The target was an ArnR1-like winged helix-turn-helix domain-containing protein from Enterobacterales.

Target sequence: MKIGQRQQSILSAIYKNGGKFWPSCGIVWLNFSTTRTILDSLVKKRLLTDKGNCRYTITEKGKELGDPDRYFKELLNKQLKSRKRSS

Starting minibinder sequence: QSELEIARRALQLFRLVAKRYGNSPEGVMFFHYVFRDKIREYLKRNRSLYSESEISEIERILDRFERKFRELQ

Computed backbone of the complex, before any changes:
């Protein structure tokens, strides 16, 4: 499953926040309204669960995609495979 | 793949990330949530593979993005 940059940012932030989002937890993409739109899109993809009252929890699939360690390793592996040769 | 070759490729990745994400609020936020801690961790674990000049470059990238992120808050 592929997610966009905004979705990845918010999902990874929630992952690092113990898998939870609530109002005023410190996770914001520009403003709260935009943040809510991103959160709802992640619920549609089953990466978050909507708990009501603007609260969300990360799913097991969300943890798989949201782990920044996995994302960073994938990018580094791509960089290694595309090696720049001398000349 | 030697450790030095991997280190050189990682530095190239850090430069590309800095260039790609440094000029928009969306990119700065993406860097903050996804790249910042991983780059810090990588540098800490592999510091001996880089020159002082390279270390300074990586630290300046991190400082620039942190400053930009604080400006968005």
């Amino acid at each position: 499953m592929k997610i966009g940059q905004r979705q990845q940012s918010i999902l990874s932030a929630i992952y690092k926040n113990g898998g939870k989002f609530w109002p005023s937890c410190g996770i914001v993409w520009l403003n709260f309204s935009t943040t809510r739109t991103i959160l709802d899109s992640l619920v549609k993809k089953r990466l978050l669960t909507d708990k009501g009252n603007c609260r969300y929890t990360i799913t097991e699939k969300g943890k798989e995609l949201g782990d920044p360690d996995r994302y960073f390793k994938e990018l580094l592996n791509k960089q290694l495979k595309s090696r720049k040769r001398s000349s | 793949q030697s450790e030095l070759e991997i280190a050189r490729r990682a530095l190239q990745l850090f430069r590309l990330v800095a260039k790609r994400y440094g000029n928009s609020p969306e990119g700065v936020m993406f860097f903050h949530y996804v790249f910042r801690d991983k780059i810090r961790e990588y540098l800490k674990r592999n510091r001996s593979l880089y020159s002082e000049s390279e270390i300074s470059e990586i630290e300046r990238i991190l400082d620039r993005f942190e400053r930009k992120f604080r400006e968005l808050q």

All structures and binding effects described here were computed, and none was measured.

## Candidate 1: Y42F

Y42F improved the modelled interface and gave the new parent, the design on which further swaps were made. Both rings, in binder helix 2, rested against target F72. The swap removed only a hydroxyl, suggesting that this hydrophobic patch preferred a nonpolar partner.

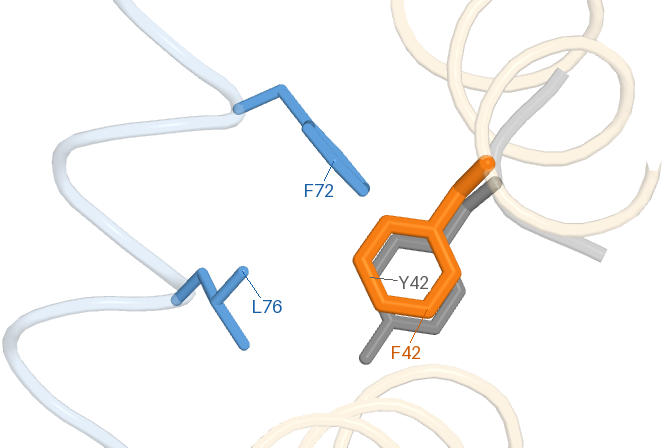
Y42F is shown with target F72 and L76, with the old side chain in gray, the new one in orange and target residues in blue. Each close-up shows one of several predicted models, with close polar atoms joined by dashes; the text counts only contacts that most of the models share.

## Candidate 2: R9L+E26D

With R9L+E26D the modelled interface deteriorated, and the parent was kept. In helix 1, leucine preserved packing against target L80 and R83 while removing a positive charge near the latter. In helix 2, aspartate retained the salt bridge to target R6 and added a hydrogen bond to target W29. Despite other new contacts, binder Q12 lost its hydrogen bond to target Q79, and binder L13 left target L75. These losses may have mattered, but neither swap could be blamed alone.

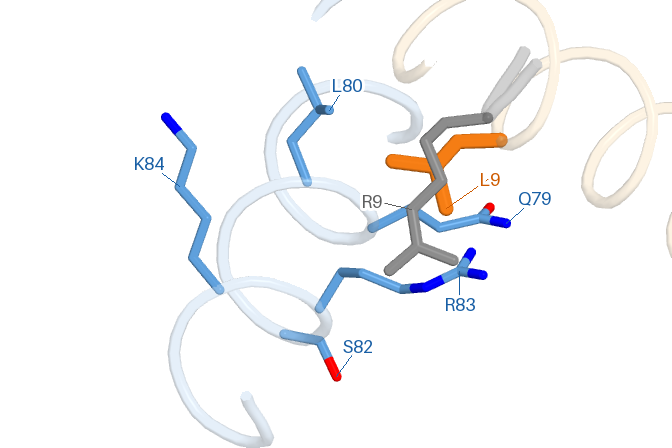
R9L is shown with target Q79, L80, S82, R83 and K84.

## Candidate 3: L13H+F30L

L13H+F30L caused a large deterioration and was discarded. In the parent, L13 in helix 1 lay against target L75 and L76, and F30 in helix 2 against target Q5, Q8 and Y71. The candidate could not be placed reliably on the target, so its contacts were unknown. Added polarity on one helix, a lost ring on the other, or both may have disrupted packing.

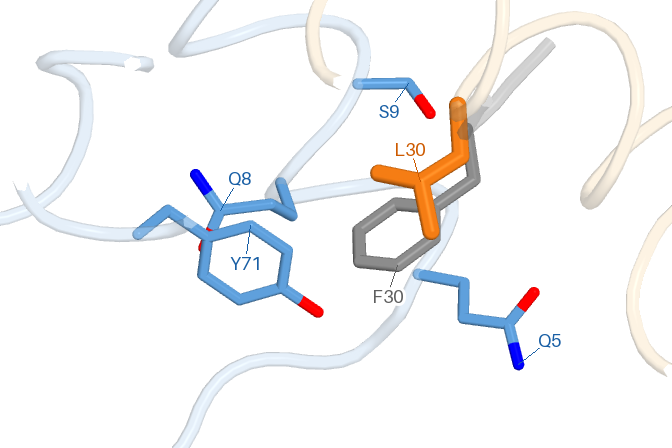
F30L is shown with target Q5, Q8, S9 and Y71.

## Candidate 4: E5K

E5K left the modelled interface essentially unchanged, so the parent stayed. The helix 1 glutamate had formed a salt bridge with target R83, whereas lysine only grazed target L80. Tolerance of this charge reversal suggested that the bridge contributed little.

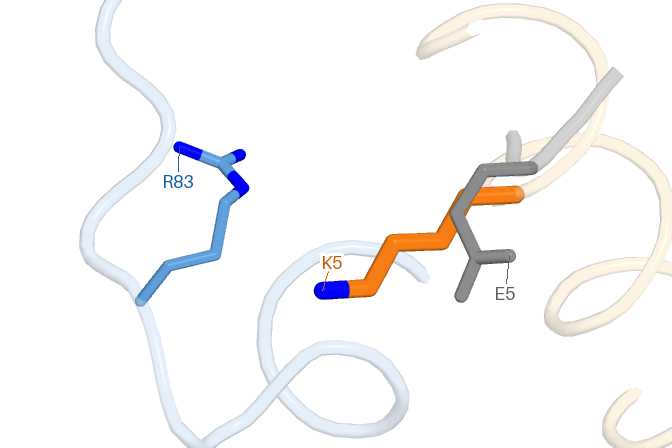
E5K is shown with target R83.

## Candidate 5: Y33E

The modelled interface deteriorated sharply with Y33E, which was dropped. The helix 2 tyrosine had packed against target S9 and A13 and made a backbone hydrogen bond with target K16. No dependable arrangement was predicted for the candidate. A smaller, charged side chain was probably a poor substitute for a ring covering these small residues.

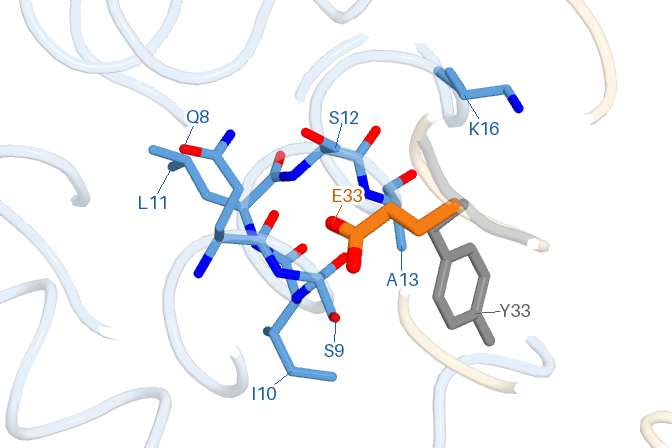
Y33E, laid onto the parent's pose, is shown with target Q8 through A13 and K16.

## Candidate 6: Q1H

Q1H brought an improvement and was carried forward. Glutamine in the binder's N-terminal loop had made no consistent contact, whereas histidine settled against target L80. Its flat ring may have extended the coverage of this leucine, which binder I6 also touched.

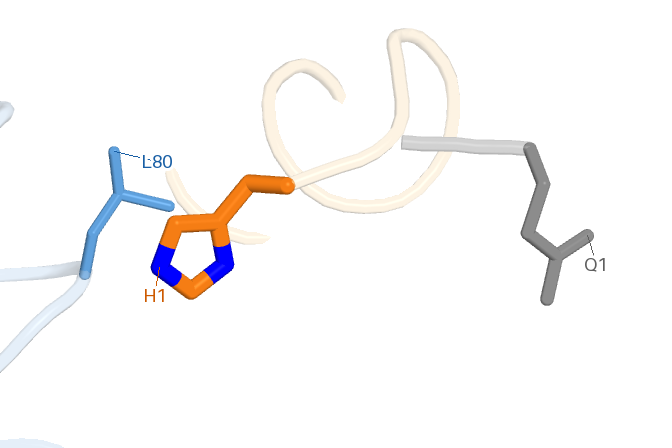
Q1H is shown with target L80, with the old binder laid onto the new pose.

## Candidate 7: M29Y

The modelled interface improved with M29Y, and this candidate became the parent. Like methionine, the helix 2 tyrosine packed against target W29, but it also formed a hydrogen bond to the backbone of target L30. Binder Y33 gained another to the backbone of target V28. Together, the tyrosines appeared to anchor this target loop.

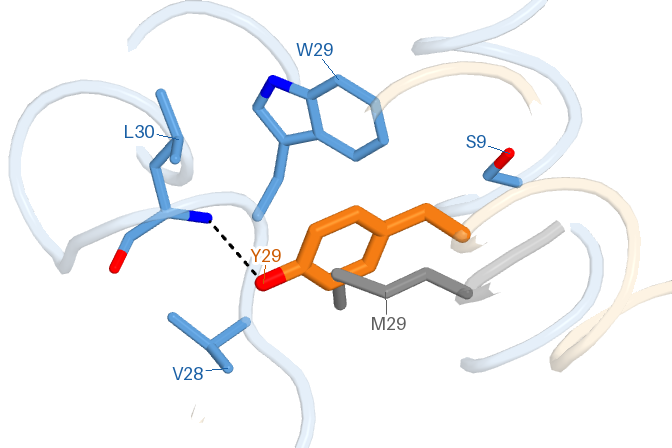
M29Y is shown with target S9, V28, W29 and L30.

## Candidate 8: I6M

I6M produced a marked deterioration and was not kept. Isoleucine in helix 1 had sat against target L80; methionine scarcely reached it, and binder H1 lost its contact there too. Since both side chains are hydrophobic, the branched shape of isoleucine probably mattered.

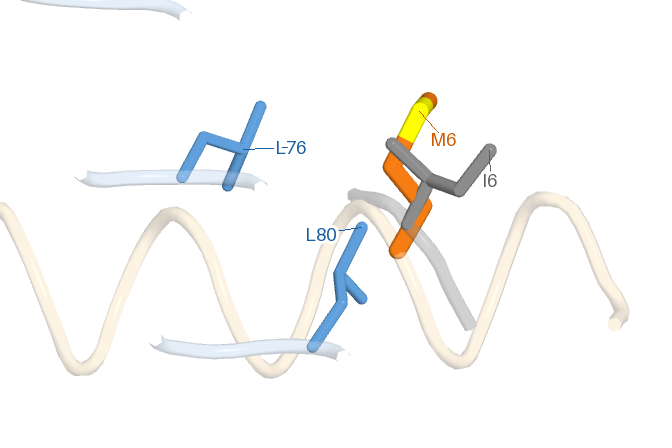
I6M is shown with target L76 and L80.

## Candidate 9: Y29M+K38M

Under Y29M+K38M the modelled interface deteriorated greatly, leaving the parent in place. Both helix 2 positions retained their packing, M29 against target W29 and M38 against target P68, D69 and F72. However, the salt bridge to target D69 disappeared, as did the binder's hydrogen bonds to target S9, V28 and L30. Undoing M29Y probably contributed, but the effect of K38M was not isolated.

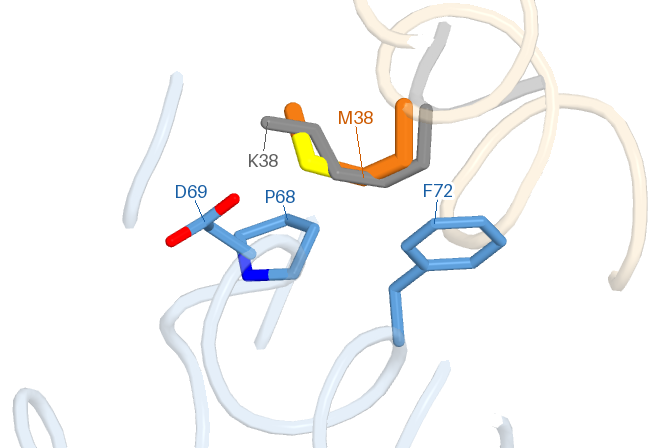
K38M is shown with target P68, D69 and F72.

## Candidate 10: R9A

R9A improved the modelled interface and was adopted. Alanine in helix 1 gave up a hydrogen bond to the backbone of target Q79 but still packed against target Q79 and L80. Binder Q12 gained packing and a hydrogen bond with target R83, and binder L13 reached target F72. Removing a long, positive side chain may have let the target arginine approach.

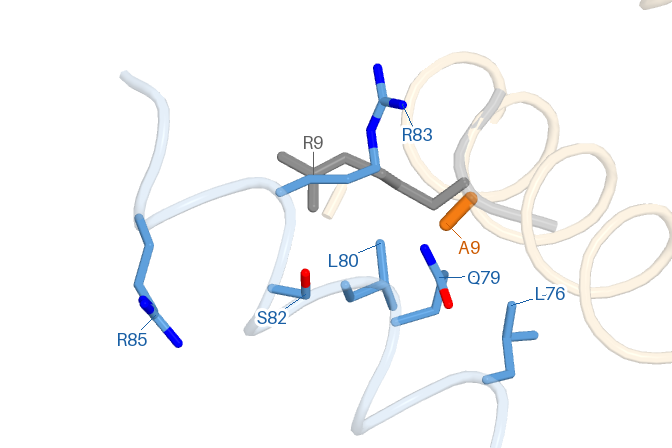
R9A is shown with target L76, Q79, L80, S82, R83 and R85.

## Candidate 11: Q12H+Y29M

Q12H+Y29M led to a deterioration, and neither swap was retained. The helix 1 glutamine had hydrogen-bonded to target Q79 and R83, which histidine merely brushed. With methionine at binder position 29, the hydrogen bonds to the target backbone at V28 and L30 vanished again. Either set of losses could have accounted for the result.

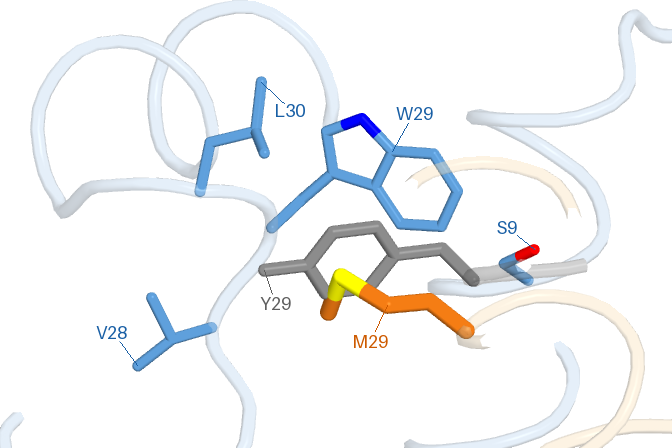
Y29M is shown with target S9, V28, W29 and L30.

## Candidate 12: F30H

The modelled interface deteriorated with F30H, so the parent stood. Histidine in helix 2 kept the packing against target Q5, Q8 and Y71, and a hydrogen bond to target S9 remained, though no longer through the backbone. These similar contacts did not clearly explain the outcome; burying a more polar ring may have been costly.

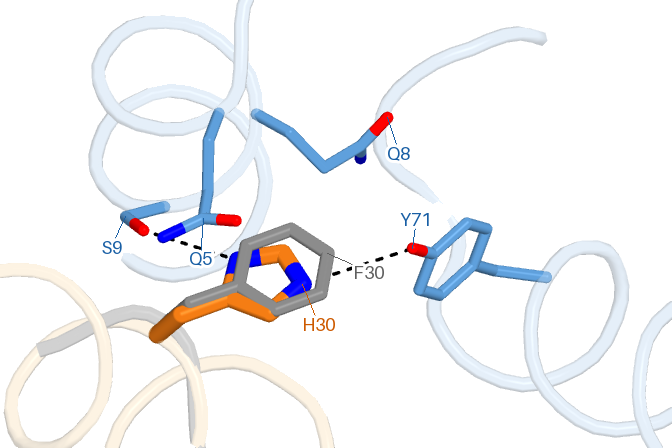
F30H is shown with target Q5, Q8, S9 and Y71.

## Candidate 13: V17L+K38Q

Together, V17L+K38Q improved the modelled interface, and both entered the parent. In helix 1, leucine lightly touched target L75, where valine had made no stable contact. In helix 2, glutamine stayed against target P68 and F72 and replaced the salt bridge to target D69 with a hydrogen bond. A charge thus seemed unnecessary there, although the gain could not be assigned to either swap.

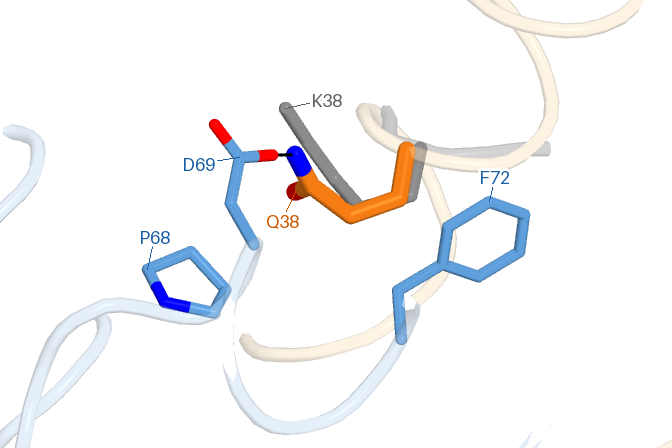
K38Q is shown with target P68, D69 and F72.

## Candidate 14: E5M

E5M made no appreciable difference and was not adopted. The helix 1 glutamate by then only skimmed target L80 and R85. Methionine packed against target K84, but binder H1 lost contact with target L80, possibly cancelling any benefit.

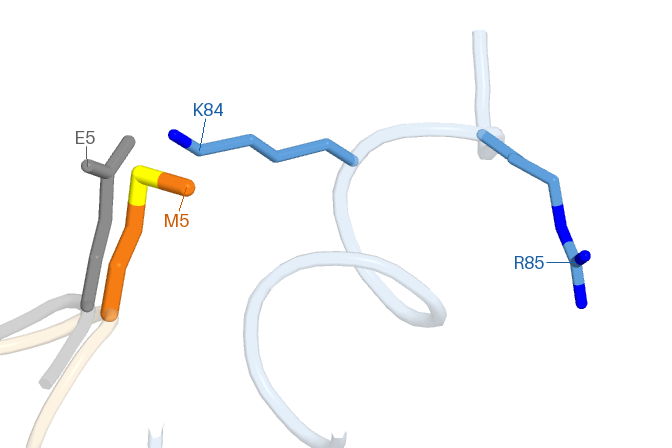
E5M is shown with target K84 and R85.

## Candidate 15: Y29F

With Y29F the modelled interface deteriorated steeply, and tyrosine was retained. Phenylalanine in helix 2 still lay against target W29 but could not hydrogen-bond to the backbone of target L30. Because only the hydroxyl was removed, this bond was probably also tyrosine's main advantage over methionine.

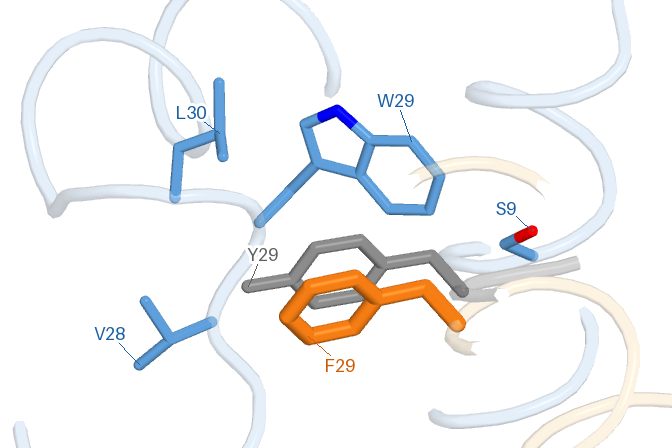
Y29F is shown with target S9, V28, W29 and L30.

## Candidate 16: Q12E

The modelled interface held about level with Q12E, and the parent remained. Glutamate in helix 1 preserved the packing and the hydrogen bond to target Q79, while a salt bridge replaced the hydrogen bond to target R83. Reach and hydrogen bonding appeared to matter more than charge.

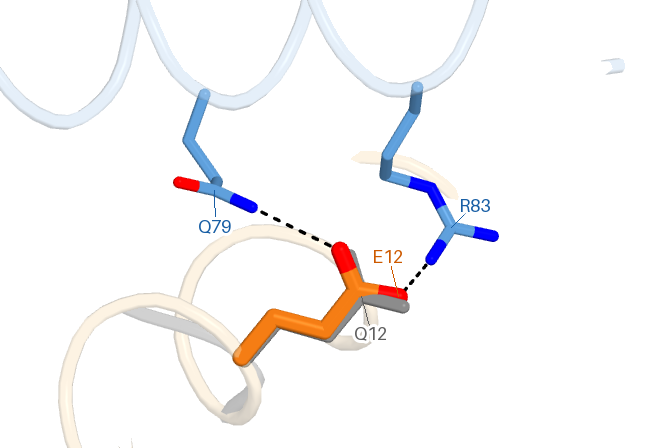
Q12E is shown with target Q79 and R83.

## Final design

The best design was candidate 13, carrying Q1H+R9A+V17L+M29Y+K38Q+Y42F. Its interface was predicted with confidence and was greatly improved over that of the starting design.

Final sequence: HSELEIARAALQLFRLLAKRYGNSPEGVYFFHYVFRDQIREFLKRNRSLYSESEISEIERILDRFERKFRELQ

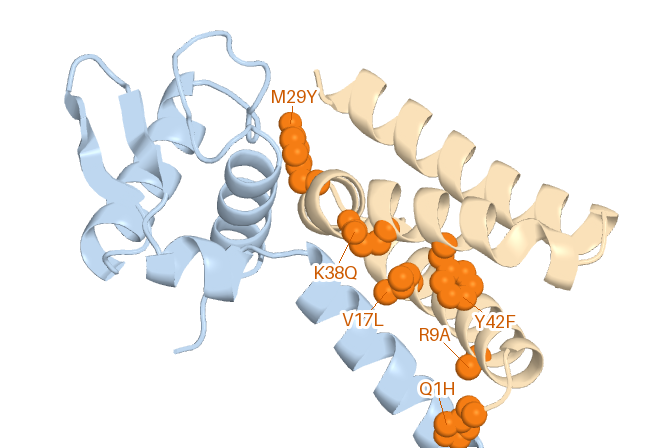
The final complex is shown with the target in pale blue, the binder in pale orange and side chains that differ from the start as orange spheres.

## What the predictions favored

Along the target helix spanning Y71 to R83, the predictions favored close, mostly nonpolar packing. Target L80 was best served by histidine at binder position 1, branched isoleucine at 6 and small alanine at 9. Binder L13, F14, V34, F35 and F42 covered target Y71, F72, L75 and L76, although of these only position 42 was varied alone.

On helix 2, the models preferred tyrosine at 29 for the target loop at V28 to L30, phenylalanine at 30 against target Q5 and Q8, and tyrosine at 33 over target S9 and A13. Glutamine or glutamate at binder position 12 suited target Q79 and R83, and a hydrogen-bond donor at 38 appeared to suit target D69. Binder E26 and D37 kept salt bridges to target R6 and K16, whose value was not tested separately. Binder position 5 tolerated both replacements tried.

The predictions argued against methionine at binder position 6, histidine at 30, glutamate at 33 and loss of the hydroxyl at 29. The two tyrosine-to-phenylalanine swaps suggested keeping a hydroxyl where it had a partner on the target, as at 29, and avoiding one where the ring only packed, as at 42.